# A nanobody against a bacterial MoaD/ThiS family protein

The surface this nanobody covers on its target, a bacterial MoaD/ThiS family protein, consists of an exposed strand and a neighbouring helix rich in glutamate. The structures and outcomes described here are all computer predictions, and no binding has been measured.

Target sequence: MNKLQVLGRAGHTELVWEREKVEEEDPETLEVIAEAERIVNEAFARGQAVFRLDDPDGTAERIHEFDATAPLTVVVPRIAGG

Starting nanobody: QVQLQESGGGLVQAGGSLRLSCAKSGRTDSIKTTGWFRQAPGKEREFVAAISRGGLATNYADSVKGRFTILRDKGMNTAYLQMNSLEPEDTAVYYCAATTRFLSSEEEYDFWGQGTQVTVSS

Predicted structure:
């Protein structure tokens, strides 16, 4: 299972997908991945930090491009005043 | 044409729980997102939660995160809003809404229900 979490003061968004469904070209799965890529690219354009975790307890790695194969991608809010 | 019917509203004490239901009927195959909004007296209508048709994407307003859960029933055109740890500030008319757009928190949903009253007493 692959997941994007977008954290924010105004809301919380979660998108999930499965590698097997990507290989099957499931229409909703492809739509979810396209939305995840759009969100992450928008976050980069806004200067938000985006992280990859290979497992829930692992070290977060800051990334600069979307990777649909990452187990967990987290978009964090910008710090006010920065 | 899509019709939405809410149910499950009522009076509940603070700390209590309610589950709202939204039954969708009509030409529902183009609907990509079902959402819940609410409007308290004297306030603008605000987004509460949304879920994609397949359940793969969800969005919650920060004010309800961790207390409310949006759900869908597989094989049926019904969405639910499970509301836990209710507070008097949750008192509002709750509206089900549906759209052909993917996962939107904006109030520009295409189809709207009539609303169901939720009242949380202290």
């Amino acid at each position: 299972m692959n997941k994007l979490q977008v954290l924010g003061r105004a809301g919380h968004t979660e998108l999930v997908w499965e590698r097997e469904k990507v290989e099957e070209e499931d229409p909703e799965t492809l739509e979810v991945i396209a939305e995840a890529e759009r969100i992450v690219n928008e976050a980069f354009a806004r200067g938000q930090a985006v992280f990859r975790l290979d497992d829930p307890d692992g070290t977060a790695e800051r990334i600069h491009e979307f990777d649909a194969t990452a187990p967990l991608t987290v978009v964090v809010p910008r710090i006010a005043g920065g | 044409q899509v019709q939405l019917q809410e149910s499950g509203g009522g009076l509940v004490q603070a700390g209590g729980s309610l589950r709202l239901s939204c039954a969708k009927s009509g030409r529902t195959d183009s609907i990509k997102t079902t959402g819940w909004f609410r409007q308290a007296p004297g306030k603008e209508r605000e987004f509460v939660a949304a879920i994609s048709r397949g359940g793969l994407a969800t969005n919650y307003a920060d004010s309800v995160k961790g207390r409310f859960t949006i759900l869908r029933d597989k094989g049926m055109n019904t969405a639910y809003l499970q509301m836990n740890s209710l507070e008097p500030e949750d008192t509002a008319v709750y509206y089900c809404a549906a759209t052909t757009r993917f996962l939107s928190s904006e109030e520009e949903y295409d189809f709207w229900g009539q609303g169901t009253q939720v009242t949380v007493s202290s």

Numbering is sequential along each chain. The target's strand runs from His12 to Val16, and its helix presents Glu28, Thr29, Glu31, Val32 and Glu35. The nanobody's CDR2 loop lies along the strand and reaches the helix, which CDR1 and CDR3 also touch. Each step makes substitutions in the current lead, meaning the best nanobody so far, and is judged against it.

## Where the loops meet the helix and strand

What does T33D + F102L do to the starting design? Thr33 in CDR1 has no steady target contact, while Phe102 in CDR3 rests on the target's Glu31, Val32 and Glu35. Predicted binding is much weaker. The model cannot place the variant with confidence. An added negative charge near an acidic helix may be unfavorable, but this pair cannot show which substitution is responsible.

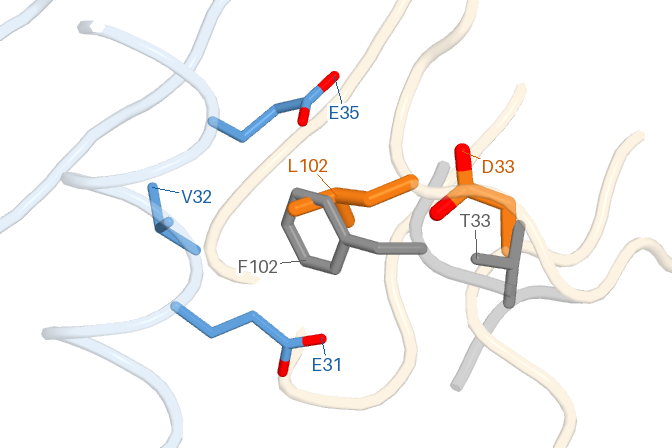
T33D + F102L near the target's Glu31, Val32 and Glu35, with old side chains in gray, new ones in orange and target residues in blue. Dashes in these pictures mark polar contacts in a single prediction; the text counts only contacts that most of the models share.

How does L56V fare? Leu56 in CDR2 lies against the target's Val16, Glu28 and Val32, and forms a backbone hydrogen bond with Val16. Predicted binding is sharply reduced, and no reliable pose emerges. Valine is also hydrophobic, but it is shorter and branches next to the backbone, so it probably cannot fill the space between strand and helix.

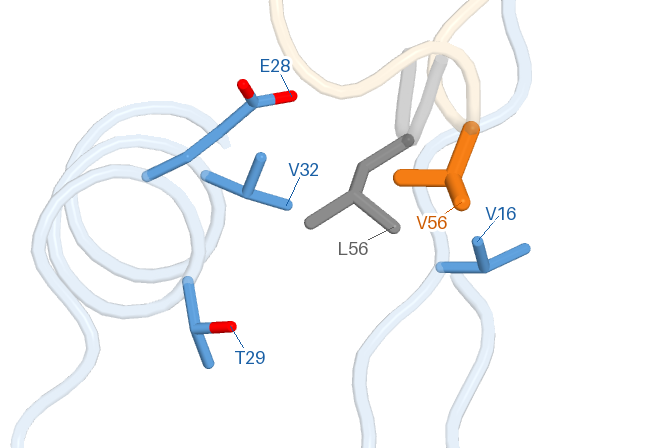
L56V laid onto the earlier design's pose, with the target's Val16, Glu28, Thr29 and Val32.

What follows from S52T + T58R? In CDR2, Ser52 hydrogen-bonds to the target's Glu28, and Thr58 pairs backbone to backbone with the target's Glu14. The pair gives weaker predicted binding. Both bonds survive, and the binder's Leu56 even gains contact with the target's Thr29, so the contacts do not explain the decline.

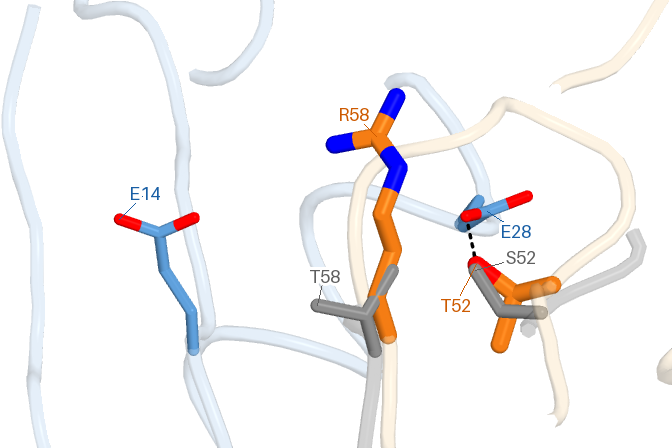
S52T + T58R with the target's Glu14 and Glu28.

## CDR3 and CDR2 on the helix face

What is the effect of R101V + F102L? Arg101 in CDR3 makes no lasting contact, and Phe102 covers the target's Glu31, Val32 and Glu35. Predicted binding is improved, and this variant becomes the current lead. Leu102 covers the same patch, Val101 stays off the target, and the binder's Leu56 now touches the target's Thr29. Leucine may fit well against Val32 and the glutamates' carbon chains, though the credit cannot be divided. Its success here points suspicion toward T33D in the first step.

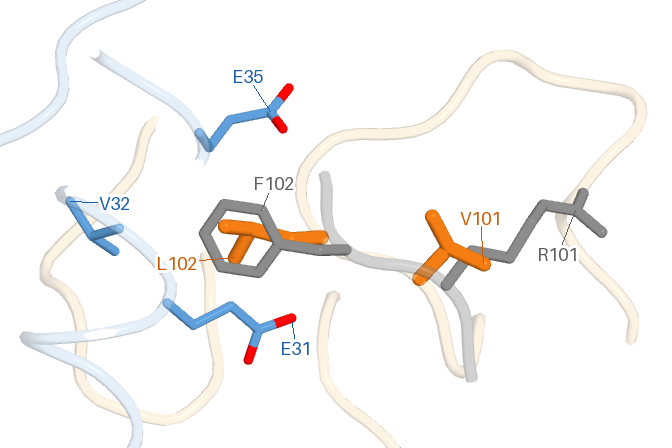
R101V + F102L with the target's Glu31, Val32 and Glu35.

How does the lead respond to G55P + L102I? Gly55 in CDR2 grazes the target's Glu28, and Leu102 sits on the helix. Binding is predicted to be far weaker, with no dependable placement. Proline restricts the backbone and removes its amide hydrogen, while isoleucine moves the side-chain branch inward. Either could spoil the fit.

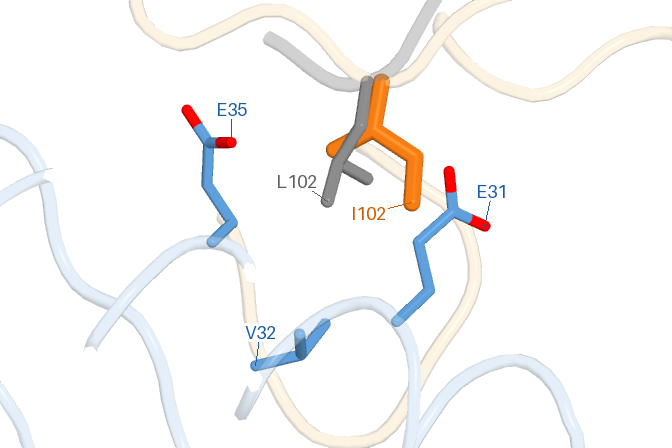
L102I laid onto the earlier design's pose, with the target's Glu31, Val32 and Glu35.

What happens with L56G + L102Y? The lead's Leu56 touches the target's Val16, Glu28, Thr29 and Val32, with backbone hydrogen bonds to Val16 and Glu28, and Leu102 lies farther along the helix. Predicted binding is greatly reduced, and the pose becomes uncertain. Glycine removes the side chain bridging strand and helix, which could be enough to explain the loss, so tyrosine's part is unknown.

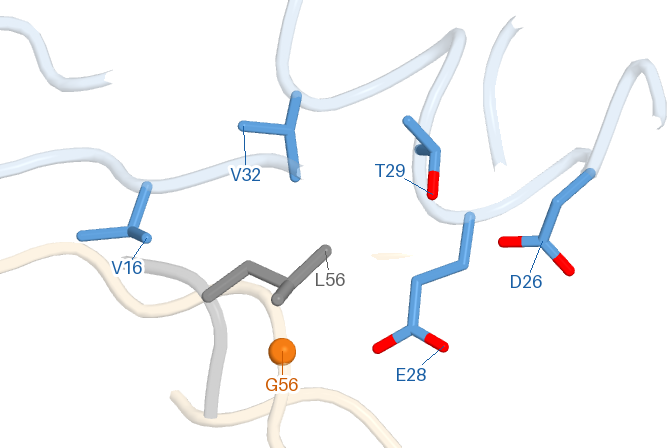
L56G with the target's Val16, Glu28, Thr29 and Val32.

Where does S52M + L102R leave the design? Ser52 bonds to the target's Glu28, and Leu102 covers the target's Val32 and its flanking glutamates. The result is much weaker predicted binding, without a trustworthy pose. Methionine lacks serine's hydroxyl, and arginine, though complementary in charge to the helix, may cover Val32 poorly. The two effects cannot be separated.

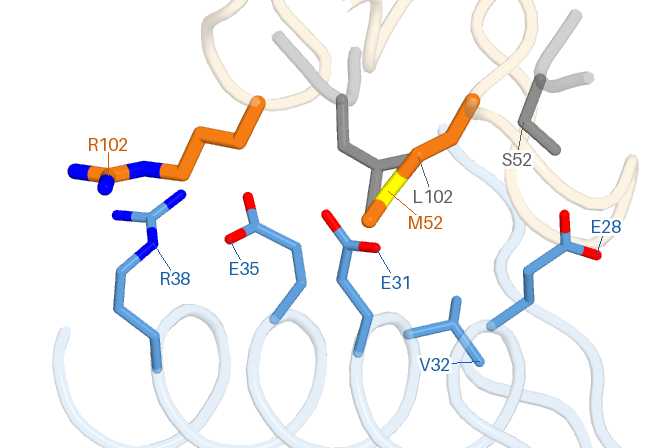
S52M + L102R with the target's Glu28, Glu31, Val32 and Glu35.

What does L102V do by itself? Leu102 spans the target's Glu31, Val32 and Glu35. Predicted binding is far weaker. Val102 reaches only Glu35, and although the binder's Leu103 settles on the target's Leu15, CDR2 suffers: Ser52 and Leu56 lose their hydrogen bonds to the target's Glu28, and Leu56 leaves Thr29. A side chain too short for this patch seems to shift the whole nanobody.

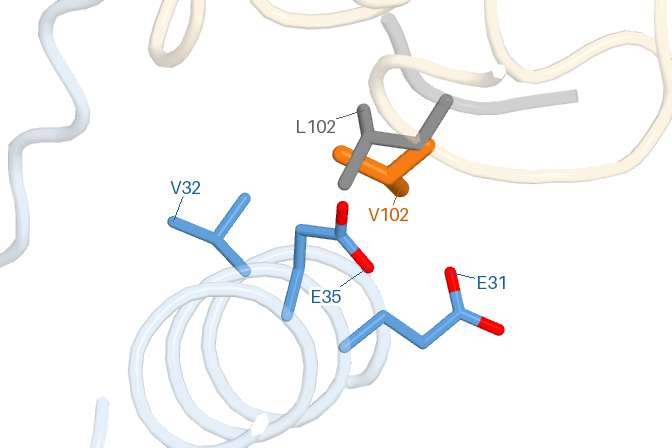
L102V with the target's Glu31, Val32 and Glu35.

## Along the strand

How does S52A + L103S turn out? Ser52 supplies a hydrogen bond to the target's Glu28, and Leu103 in CDR3 brushes the target's Thr13 and Leu15. Predicted binding is strongly reduced, and the model settles on no convincing arrangement. Losing the hydroxyl at 52 is a plausible cause, but so is losing hydrophobic cover over the strand.

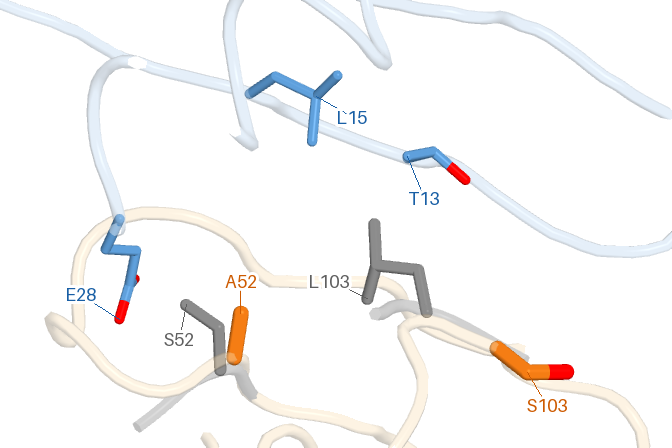
S52A + L103S laid onto the earlier design's pose, with the target's Thr13, Leu15 and Glu28.

What comes of T58S + L102F? Thr58 pairs with the backbone of the target's Glu14, and Leu102 rests on the helix. Predicted binding is weaker. Ser58 keeps the backbone bond and Phe102 touches the same residues as leucine, so the contacts offer no clear explanation. Threonine may hold a strand shape better than serine, or leucine may fit more snugly than phenylalanine.

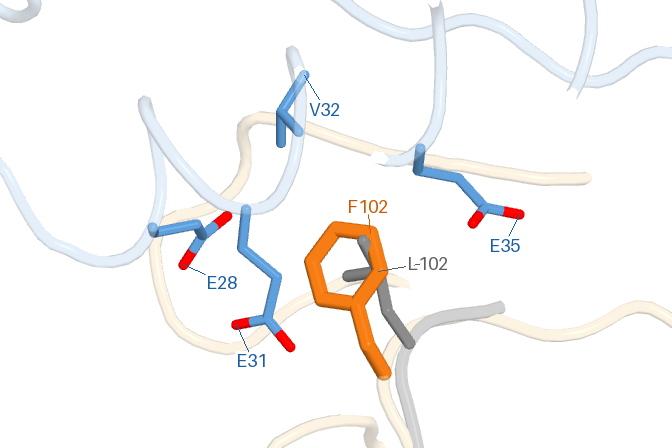
L102F with the target's Glu28, Glu31, Val32 and Glu35.

What does A57L change? Ala57 in CDR2 makes only light contact with the target's Glu14, Leu15 and Glu28. Predicted binding is reduced. Leu57 packs against the target's Thr13 and Leu15, but the binder's Leu56 loses its backbone hydrogen bond to the target's Glu28. The extra bulk probably nudges CDR2 out of position, costing more than the new packing returns.

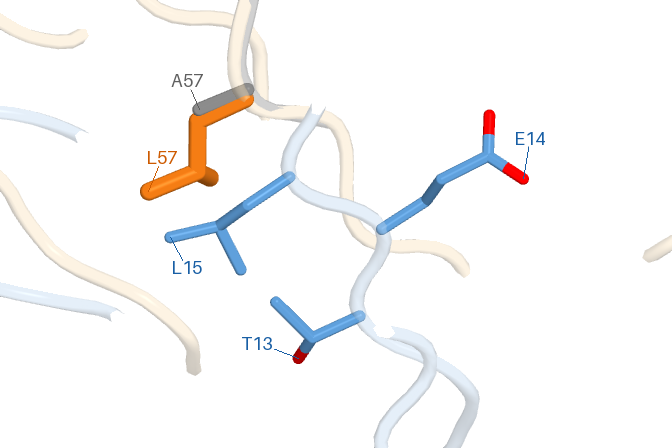
A57L with the target's Thr13, Glu14 and Leu15.

## The loops around the target's Glu28 and Val32

What is the outcome of R53K + L102G? Arg53 in CDR2 just reaches the target's Glu28, while Leu102 lies over the target's Val32 and its neighbours. This variant has far weaker predicted binding and cannot be positioned reliably. Lysine preserves the charge, whereas glycine removes an entire packing side chain. Given the result with valine, L102G is the likelier cause.

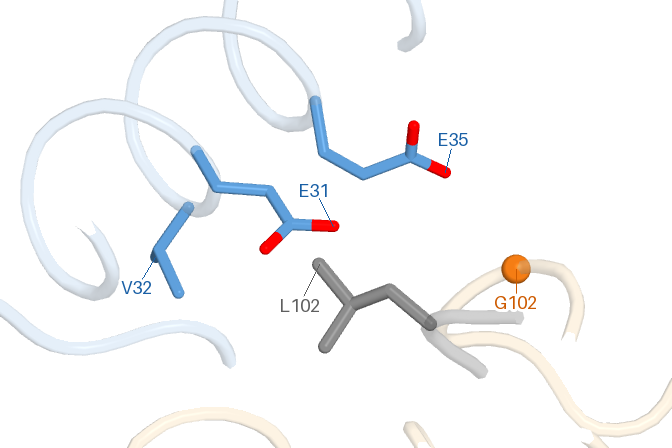
L102G with the target's Glu31, Val32 and Glu35.

How does L56D compare with the lead? Leu56 sits between the target's Val16 and the helix residues Glu28, Thr29 and Val32. Predicted binding is much reduced, and no credible pose is found. Aspartate is shorter and brings a negative charge into a partly hydrophobic site near the target's Asp26 and Glu28, which probably both loosens the packing and adds repulsion.

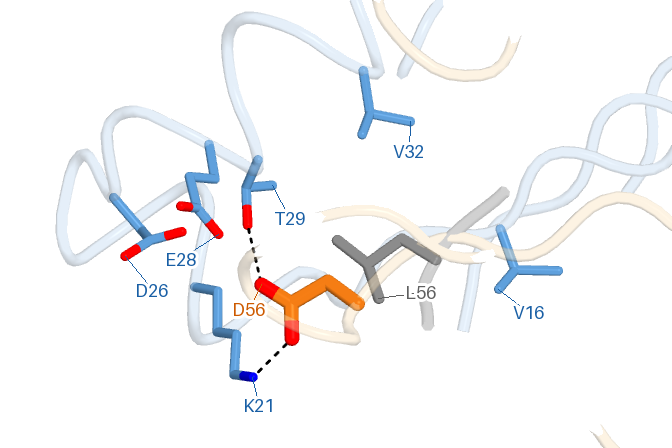
L56D with the target's Val16, Asp26, Glu28, Thr29 and Val32.

What happens after S104G? Ser104 in CDR3 has no consistent contact with the target. Predicted binding is stronger, and the substitution joins the current lead. Gly104 makes no steady contact either, so the interface does not account for the gain. Glycine's backbone freedom may help the loop present the binder's Leu102 to the helix.

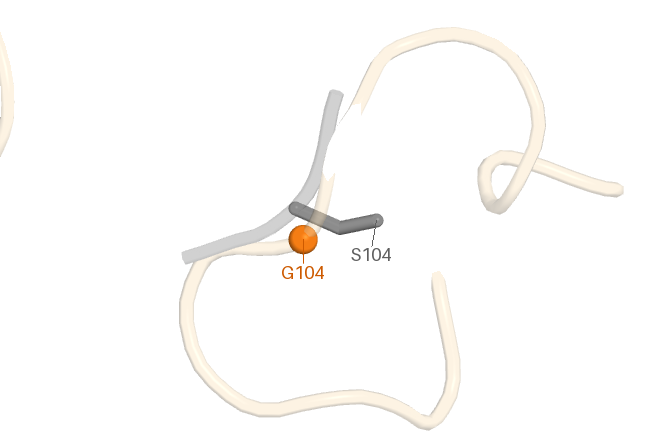
S104G, with no target residue close enough to be drawn.

What does L56I + L103R bring? In this lead, Leu56 touches the target's Val16, Glu28 and Thr29, and Leu103 skims the target's Thr13 and Leu15. Predicted binding is far weaker, leaving the pose in doubt. Isoleucine matches leucine in size but branches early like valine, so shape may matter at 56. A charged arginine beside the target's Leu15 could also be responsible.

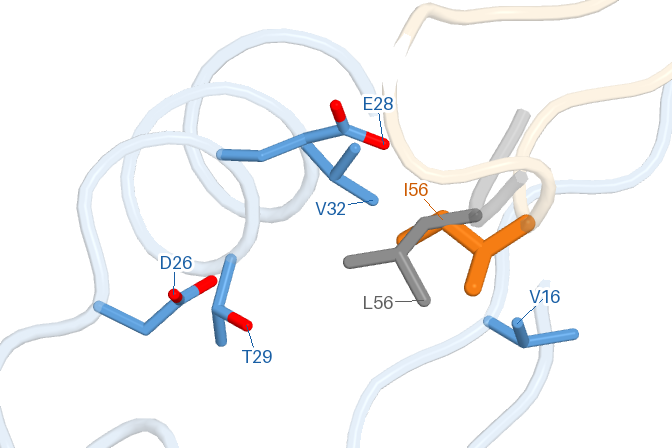
L56I laid onto the earlier design's pose, with the target's Val16, Glu28, Thr29 and Val32.

## The margins of the interface

What is the result of I31L + D110L? Neither Ile31 in CDR1 nor Asp110 in CDR3 touches the target with any regularity. Predicted binding is essentially unchanged, and the current lead stays as it is. Both leucines also remain off the interface, which probably explains why they matter so little.

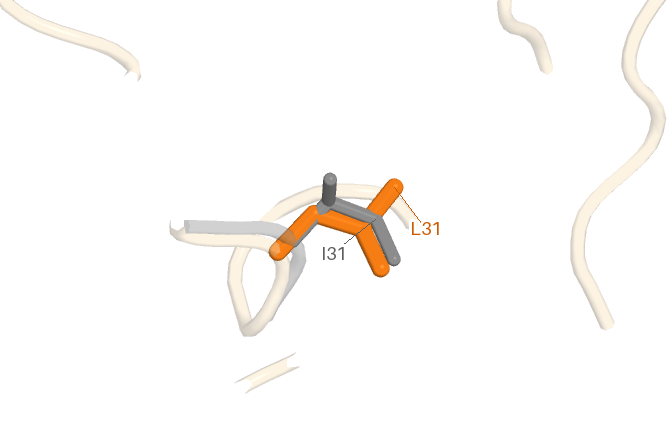
I31L, with no target residue close enough to be drawn.

How does N59R + S105T affect the design? Asn59 in CDR2 lies against the target's Thr13 and hydrogen-bonds to it and to the backbone of His12, while Ser105 in CDR3 has no steady contact. Predicted binding is improved, and both substitutions are carried forward. Arg59 retains only the bond to Thr13, and Thr105 stays off the target, so the contacts do not explain the gain. Added positive charge may suit this acidic target, but neither substitution is tested alone.

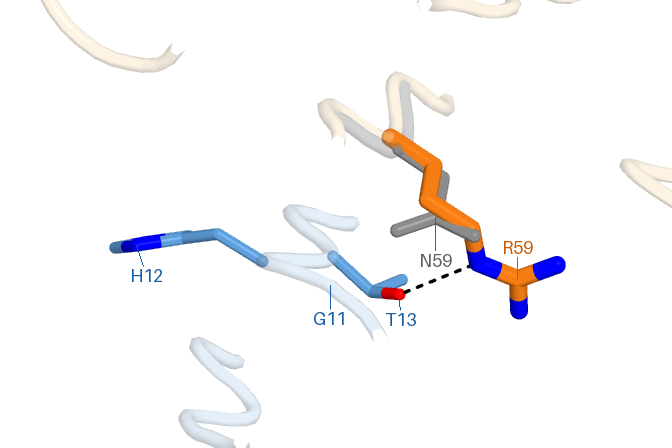
N59R with the target's Gly11, His12 and Thr13.

## What this target wants from a binder

The best design carries N59R + R101V + F102L + S104G + S105T. Its predicted binding is much stronger than the starting nanobody's, and its interface is modelled with confidence.

Final nanobody: QVQLQESGGGLVQAGGSLRLSCAKSGRTDSIKTTGWFRQAPGKEREFVAAISRGGLATRYADSVKGRFTILRDKGMNTAYLQMNSLEPEDTAVYYCAATTVLLGTEEEYDFWGQGTQVTVSS

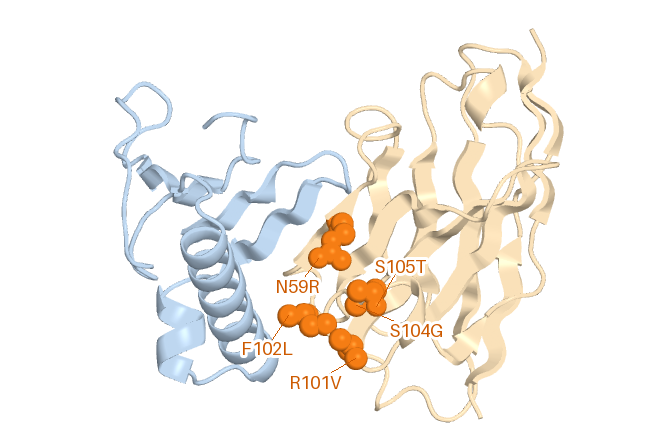
The whole final complex, with the target in pale blue, the binder in pale orange and side chains that differ from the start as orange spheres.

The predictions favor a binder that pairs with the strand while gripping the helix. The backbones of the binder's Leu56, Thr58 and Tyr60 bond to the target's Val16, Glu14 and His12, with support from the binder's Arg59 at Thr13 and Lys65 at His12. On the helix, the target's Glu28 takes hydrogen bonds from the binder's Ser52 and the backbone of residues 54 to 56, and the target's Glu31 forms a salt bridge with the binder's Lys32.

For side chains, the predictions favor leucine at 56, where every variant with a replacement fares far worse, and a hydrophobic residue at 102 long enough to span the target's Glu31, Val32 and Glu35. Leucine serves there in the best design, and phenylalanine also makes those contacts. They also favor a small residue at 57, glycine at 104 and, on the less certain evidence of paired substitutions, keeping Ser52, Gly55, Thr58 and Leu103.

The changes to avoid are shortening either packing leucine, putting negative charge at 56, and adding bulk that pulls CDR2 away from the target's Glu28.